# Nanobody substitutions against an L7Ae-family protein

The target is a ribosomal protein L7Ae/L30e/S12e/Gadd45 domain-containing protein from the FCB group.

Target sequence: MSELDSEAASALASLVGIGCQSGDTVMGLSAVRRARELAFVFADAELAQGTLGELSRLRGSGTRVYRVTPLRLLTAAAGREDVLVVGIKPGSLADGIAKKM

Starting nanobody (VHH), numbered sequentially along the chain: QVQLVESGGRLVQTGGSLRLSCAASGDTLSIIFVGWFRQAPGKEREFVAAILYSDDSTYYADSVAGRFTISRDNAKNTVALQMNSLKPEDTAIYYCAANVKGEAPGLYGYWGQGTQVTVSS

Predicted structure:
Amino acid sequence: MSELDSEAASALASLVGIGCQSGDTVMGLSAVRRARELAFVFADAELAQGTLGELSRLRGSGTRVYRVTPLRLLTAAAGREDVLVVGIKPGSLADGIAKKM
Amino acid sequence: QVQLVESGGRLVQTGGSLRLSCAASGDTLSIIFVGWFRQAPGKEREFVAAILYSDDSTYYADSVAGRFTISRDNAKNTVALQMNSLKPEDTAIYYCAANVKGEAPGLYGYWGQGTQVTVSS
């Protein structure tokens, strides 16, 4: 599982916030588990190893999975400070995120 | 502080085009991104488009993708929304909004007063 550094996380936070408004960002572990298709998953390093392993397996379906310390660098825009996982749906927002990585 | 003022809203026919402008003043160097939102009567405000100031990358709601273009002119501190192939469903008050340094990333702390767009059949 790749690590997203704090400068990169800050640059992506605006895009995560735009996605919350556009409906392309899903917030929380339950929402990520229910999502049919995700281009990205960003996970807080605080998650248990079993959960990180579960999320890492999404890479088999083409999902790009990153660890962020702390995830709040990405999620404060949604006002969801205790969320430990966020997902990004495929589309132009995800493409924009990929270009900034 | 940042102040935002929208202009350009008016009545247009279905299939027509319209260009909205959002003029920014005050601490404009603090702007991280600007978005356009719209709200039709009786509906929740919805995202339309956003432009990121760092690299001018743009993002659109599915309902307007391919028809609307967001752009900015750094010299004039303006952000434009070019709206083509307008439909009655595009009728709404359009707002521009900004996220600035020091705010939570992705929150829009500054909003304009809105400009009315009406698309007639």

All structures and binding changes here are computational predictions, not measurements.

## CDR3 and the contacts around target Ile18

Round 1 makes L107M/Y108H in CDR3, where binder Leu107 grazes target Ala77 and binder Tyr108 rests against target Gln21. The predicted effect on binding is unfavorable, so the starting design remains the parent sequence. The variant cannot be placed reliably on the target. Histidine's smaller ring may cover Gln21 less well, though either substitution could be responsible.

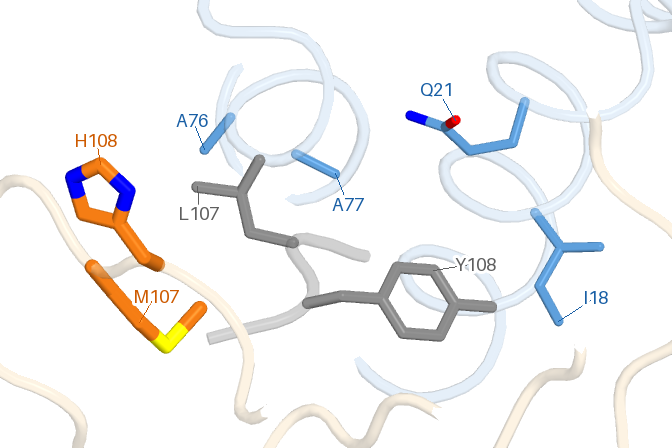
L107M/Y108H overlaid on the parent pose, with old side chains in gray, new ones in orange, and target Ile18, Gln21, Ala76 and Ala77 in blue. These views use one predicted model apiece and draw its polar contacts as dashes; a bond that most other predictions lack is treated as absent in the text.

Round 2 tries Y59L/P105H. Binder Tyr59, in CDR2, lies against target Leu15, Ile18 and Leu93, while Pro105, in CDR3, meets target Ala13 and shares a backbone hydrogen bond with target Ala77. The short version: binding is predicted to be far worse, and the parent stays. No dependable pose emerges, but removing proline may loosen a loop shape that suits the target.

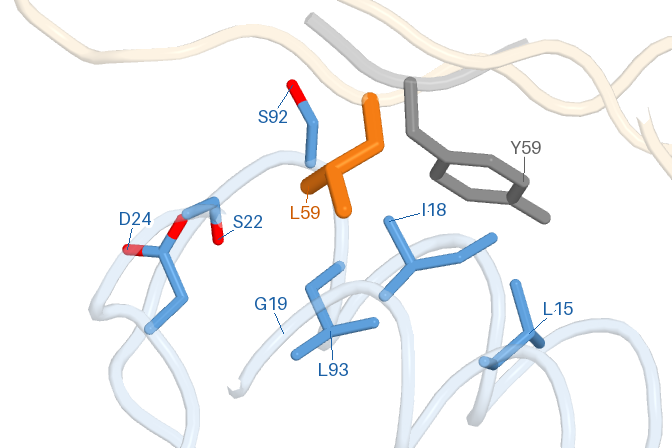
Y59L beside target Leu15, Ile18 and Leu93.

Round 3 makes F33N/Y59V. Binder Phe33, in CDR1, touches target Ser14 and Ile18, and Tyr59 covers the target's Leu15, Ile18 and Leu93 patch. Predicted affinity turns out higher, and both substitutions enter the parent sequence.

The pose shifts, with binder Asn33 against Ile18 and Val59 against Ile18 and Leu93. Smaller side chains may let the nanobody settle more comfortably on these helices, although neither can be credited alone. The gain comes despite binder Asp62 moving near target Asp24, another negative charge.

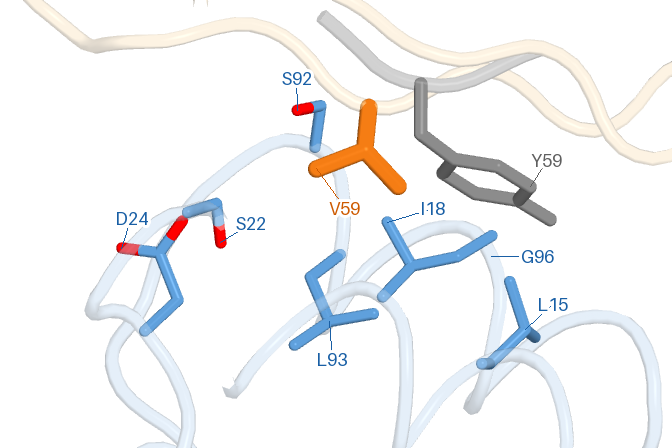
Y59V with target Leu15, Ile18, Asp24 and Leu93.

Round 4 puts N33Y/V59Y at the same positions, where binder Asn33 and Val59 share target Ile18 and Val59 also reaches target Leu93. The variant is a drop, modelled to bind worse.

Tyr33 adds target Ser14, and Tyr59 adds target Leu15 and Ser92. However, binder Leu52 leaves Leu15, and the backbone of binder Tyr60 loses its hydrogen bond to Ser92. The rings seem to gain contacts at their neighbors' expense, and the separation of binder Asp62 from target Asp24 does not make up for it.

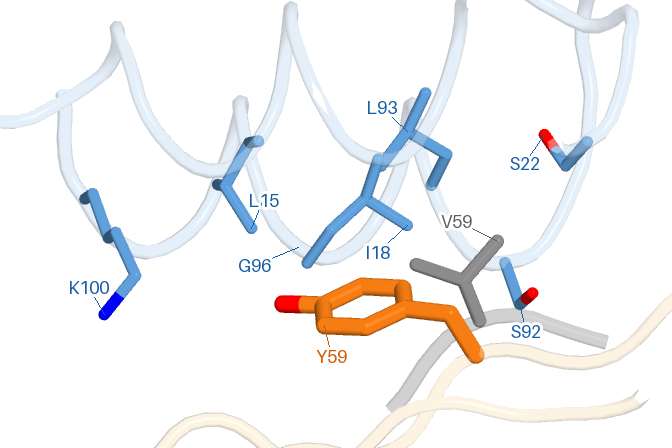
V59Y with target Leu15, Ile18, Ser92 and Leu93.

## CDR2 and CDR3 along the target helices

Round 5 tests L52K/Y108L. Binder Leu52, in CDR2, sits on target Leu15, and Tyr108 on target Gln21. Evaluated for binding, the computed call is strongly unfavorable, and the pair is set aside. The binding geometry is uncertain. A charge beside hydrophobic Leu15 could be costly, as could losing the flat ring against Gln21.

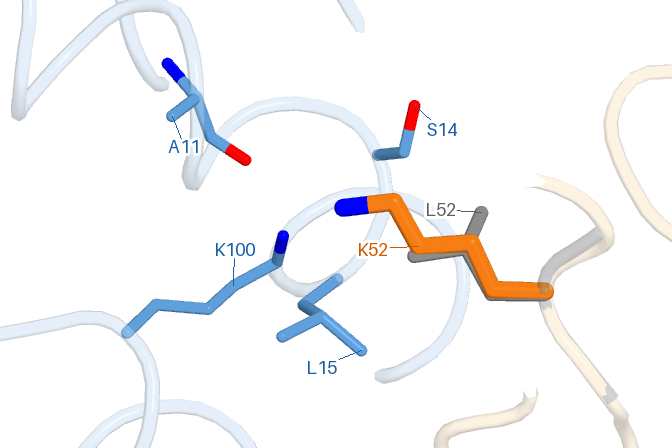
L52K overlaid on the parent pose near target Ala11, Ser14, Leu15 and Lys100.

Round 6 makes V59L/A104M. Binder Val59 contacts target Ile18 and Leu93, while Ala104 in CDR3 only brushes target Ala77. In short, much worse binding is expected, and the parent is unchanged. Both side chains grow, so crowding is plausible, but there is no trustworthy pose to confirm it.

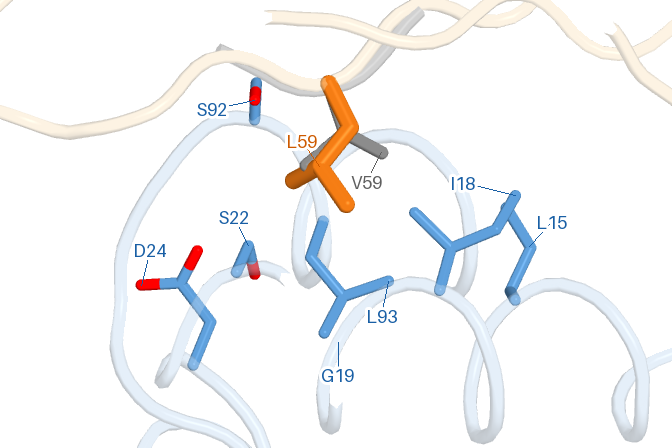
V59L near target Leu15, Ile18, Ser22 and Leu93.

Round 7 introduces P105T/Y108R. Binder Pro105 lies against target Ala13 and Ala77, and Tyr108 against target Gln21. Modelled affinity comes out lower, so neither substitution is kept. The nanobody adopts a different pose, in which Thr105 skims target Gly79 and Arg108 finds no lasting partner. The two original rings probably help hold CDR3 in place.

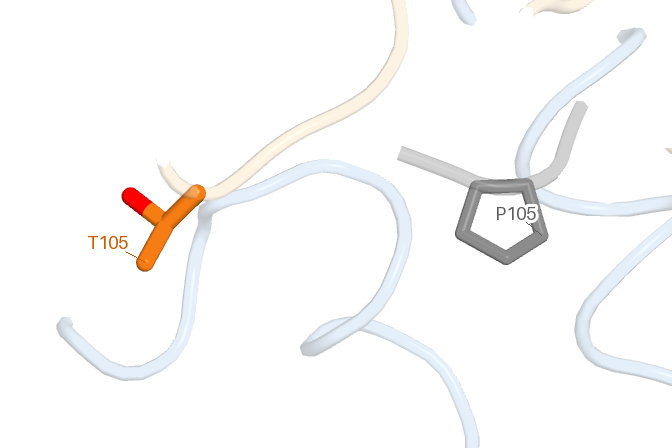
P105T, with the parent binder overlaid on the variant's pose.

Round 8 makes T58S/K101S. Binder Thr58, in CDR2, grazes target Ser92, and Lys101, in CDR3, has no persistent target contact. This variant is a keeper, predicted to bind better, and it becomes the parent sequence. Ser58 touches Ser92 just as lightly, and Ser101 also lacks a partner, so the contacts do not explain the gain.

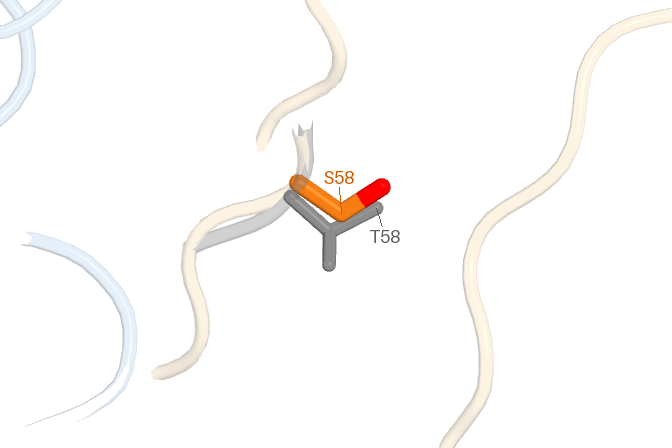
T58S in the binder.

Round 9 tries D55F/G106S. Binder Asp55, in CDR2, forms a salt bridge with target Lys100, and the backbone of Gly106, in CDR3, hydrogen-bonds to target Gln21. The call on predicted binding is strongly unfavorable, and the parent stands. No convincing arrangement is found. Phenylalanine cannot form the salt bridge, and serine may resist a backbone shape that glycine allows.

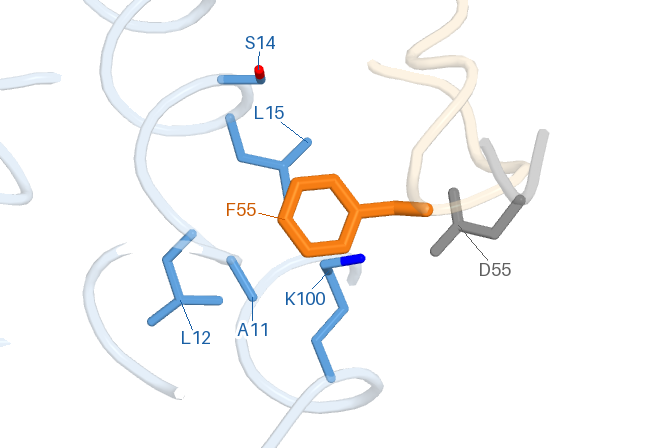
D55F overlaid on the parent pose near target Ala11, Leu15 and Lys100.

## The CDR2 edge and outlying loop positions

Round 10 makes S57A/S58T, where binder Ser57 and Ser58 lightly touch target Leu15 and Ser92, respectively. The short version: likely no change in computed binding, so the parent keeps both serines. Ala57 and Thr58 make the same marginal contacts. Restoring threonine at no evident cost hints that K101S mattered in round 8, but S57A prevents a clean comparison.

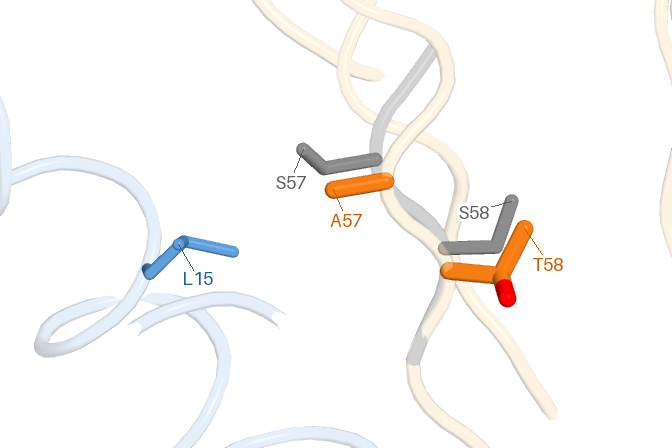
S57A/S58T beside target Leu15.

Round 11 tests S57V/L107Q. Binder Ser57 just reaches target Leu15, and Leu107 has no regular partner in this parent. Predicted affinity turns out higher, and both substitutions are carried forward.

Val57 now nestles against target Leu15 and Gly96, while Gln107 makes no stable contact. Valine's branched, nonpolar side chain may fill space that serine and alanine leave open. That is the more visible explanation, though a contribution from L107Q cannot be excluded.

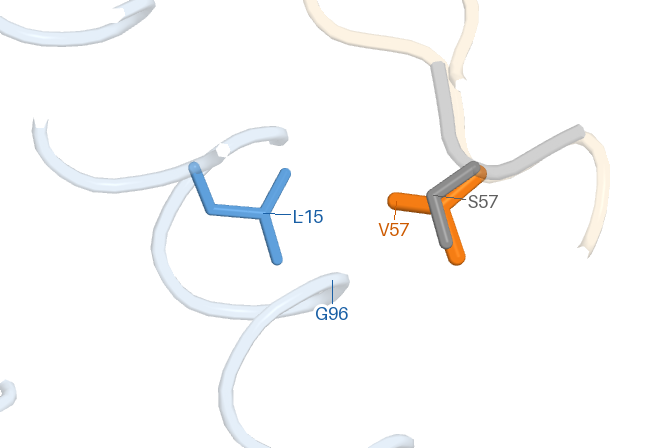
S57V with target Leu15 and Gly96.

Round 12 makes L29F/N99D, in CDR1 and CDR3, where neither old residue consistently touches the target. The variant brings no gain and no loss in predicted binding, and is not adopted. The new residues also lack target partners. Elsewhere, binder Gly106 gains a backbone hydrogen bond with target Ala77 as Pro105 leaves target Ala13, changes that may offset each other.

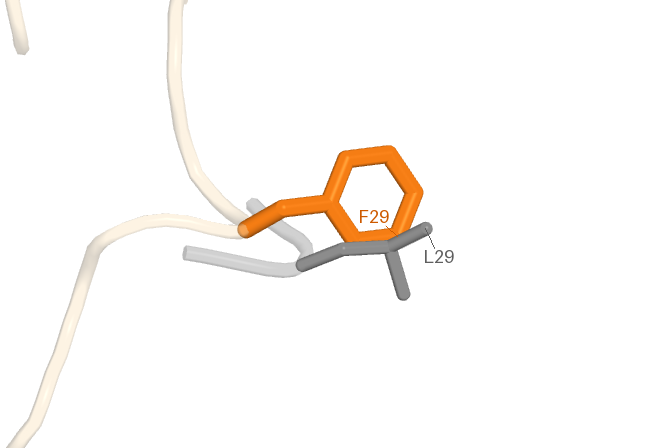
L29F in the binder.

Round 13 introduces Y53L/E103A, in CDR2 and CDR3, again replacing binder residues without sustained target contacts. The computed call on binding is neutral, and the parent sequence stays. Leu53 and Ala103 do not engage the target either, which probably explains why losing a ring and a charge matters so little.

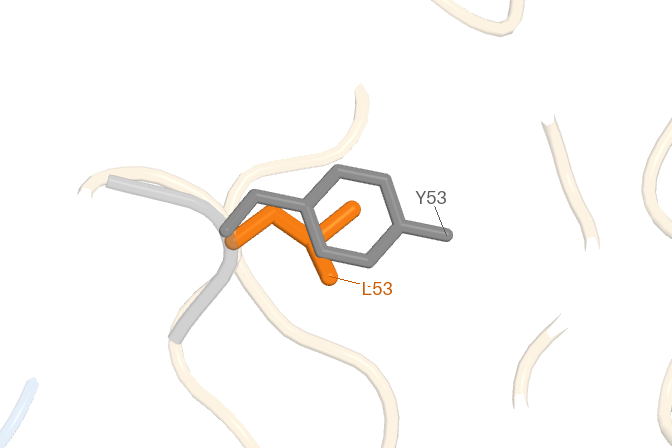
Y53L in the binder.

## The hydrophobic patch and target Gln21

Round 14 makes V59Y/P105A. Binder Val59 sits on target Ile18 and Leu93, and Pro105 on target Ala13 and Ala77. In brief, far worse binding is predicted, and the pair is discarded. No reliable pose is available. Tyrosine's bulk may disturb the fit, as suspected in round 4, while alanine may leave CDR3 too flexible.

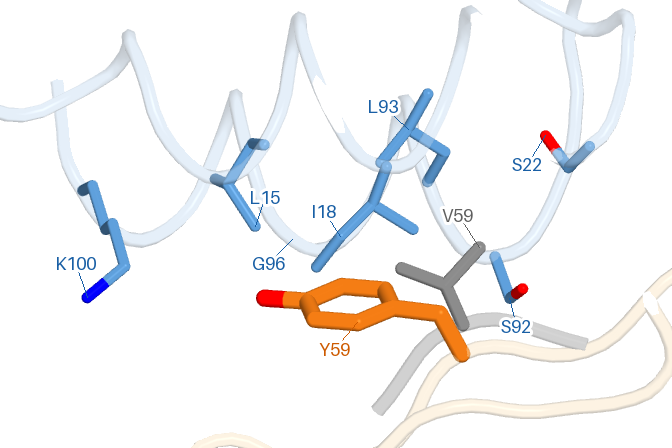
V59Y near target Leu15, Ile18, Ser92 and Leu93.

Round 15 tries L52F/P105D. Binder Leu52 contacts target Leu15 and Ile18, and Pro105 contacts target Ala13 and Ala77. Computed affinity ends up much lower, so the parent is retained.

Phe52 keeps leucine's partners and adds target Ser14, but Asp105 only grazes Ala77. Binder Asn33 and Ala50 also come away from Ile18, and Tyr108 from target Gln21. The larger ring may wedge the surfaces apart, and a carboxylate probably suits the target's alanines poorly.

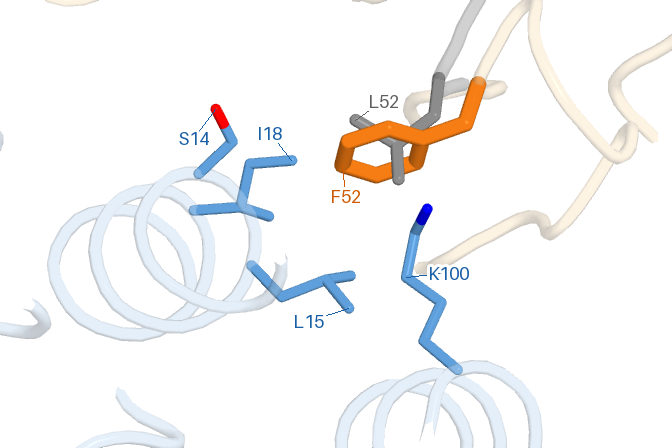
L52F with target Ser14, Leu15, Ile18 and Lys100.

Round 16 makes S54N/Y108W. Binder Ser54, in CDR2, brushes target Lys100, and Tyr108 leans on target Gln21. This one is a drop, expected to bind far worse. Asn54 loses the light touch on Lys100, while Trp108 still lies against Gln21. These small contact changes do not account for so large a loss.

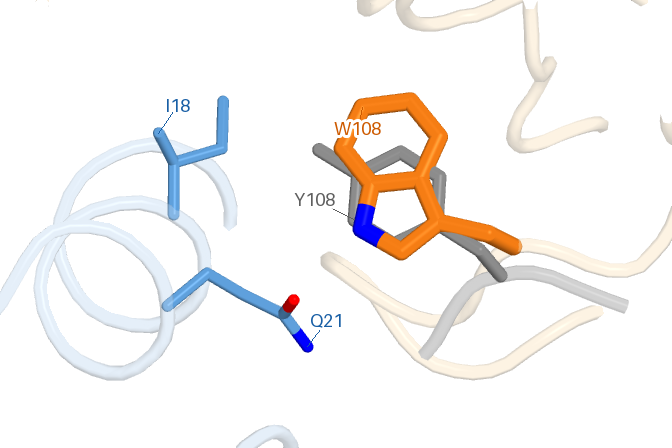
Y108W with target Ile18 and Gln21.

Round 17 tests V59W/G106Y. Binder Val59 meets target Ile18 and Leu93, and the Gly106 backbone hydrogen-bonds to target Gln21. The modelled effect on binding is strongly unfavorable, leaving the parent in place. The variant has no well-defined pose. Both substitutions put large rings where small residues approach the target closely, so clashes are a reasonable guess.

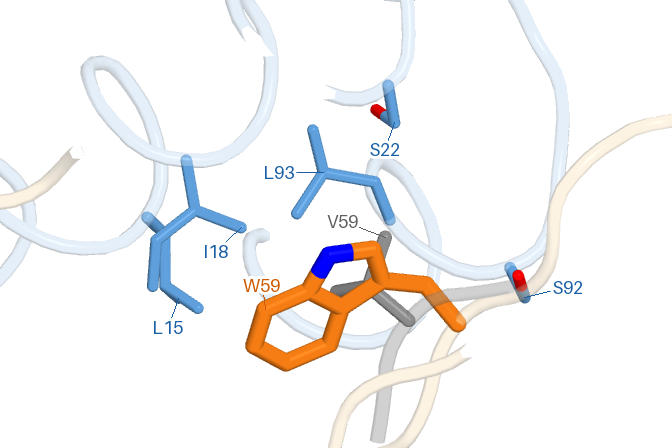
V59W near target Leu15, Ile18, Ser22 and Leu93.

Round 18 makes I32F/Y108S. Binder Ile32, in CDR1, skims target Ser14, and Tyr108 rests on target Gln21. The short version: much worse predicted binding, and neither substitution is kept. The nanobody sits differently, and neither Phe32 nor Ser108 holds a target contact. Serine is probably too short to replace tyrosine against Gln21, though I32F may share the blame.

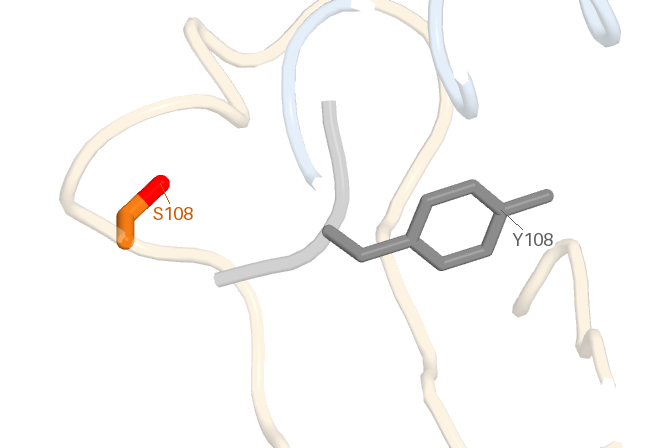
Y108S, with the parent binder overlaid on the variant's pose.

## The whole interface

The best design is the parent sequence from round 11, carrying F33N/S57V/T58S/Y59V/K101S/L107Q. It is predicted to bind far better than the start, and its interface is modelled with confidence.

Final sequence: QVQLVESGGRLVQTGGSLRLSCAASGDTLSIINVGWFRQAPGKEREFVAAILYSDDVSVYADSVAGRFTISRDNAKNTVALQMNSLKPEDTAIYYCAANVSGEAPGQYGYWGQGTQVTVSS

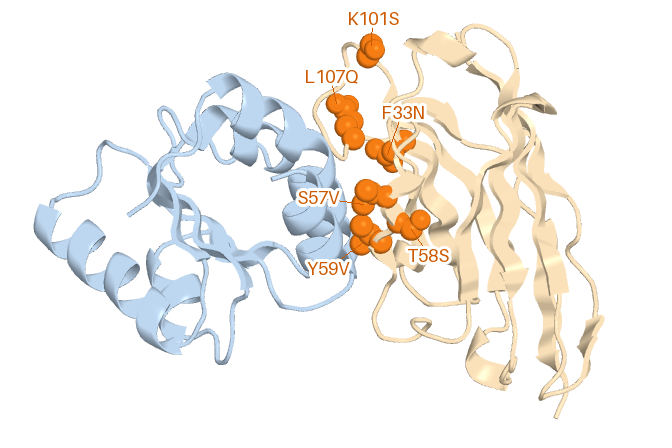
The final complex, with the target in pale blue, the binder in pale orange, and side chains that differ from the start as orange spheres.

The predictions favor compact, mostly nonpolar side chains over the target's Leu15, Ile18 and Leu93 patch. Binder Ala50, Leu52, Val57 and Val59 cover it, helped by polar Asn33 and the framework ring of Phe47. Every variant that replaces Val59 with leucine, tyrosine or tryptophan fares worse, as do those with lysine or phenylalanine at binder position 52.

Target Gln21 is the other focus, surrounded by binder Phe37, Phe47 and Tyr108 and hydrogen-bonded to the Gly106 backbone. The predictions favor keeping that glycine, tyrosine specifically at 108, and Pro105 against target Ala13 and Ala77. They also favor retaining the salt bridge from binder Asp55 to target Lys100 and the backbone hydrogen bond from binder Tyr60 to target Ser92. Binder Asp62 remains near target Asp24, a possible repulsion that no substitution tests directly.

Because the substitutions come in pairs, these single-position preferences are inferences. Taken together, the predictions favor a modest hydrophobic addition at the patch's edge, as with Val57, and disfavor extra bulk at its center, charges against nonpolar target residues, and changes to the CDR3 residues that hold the target.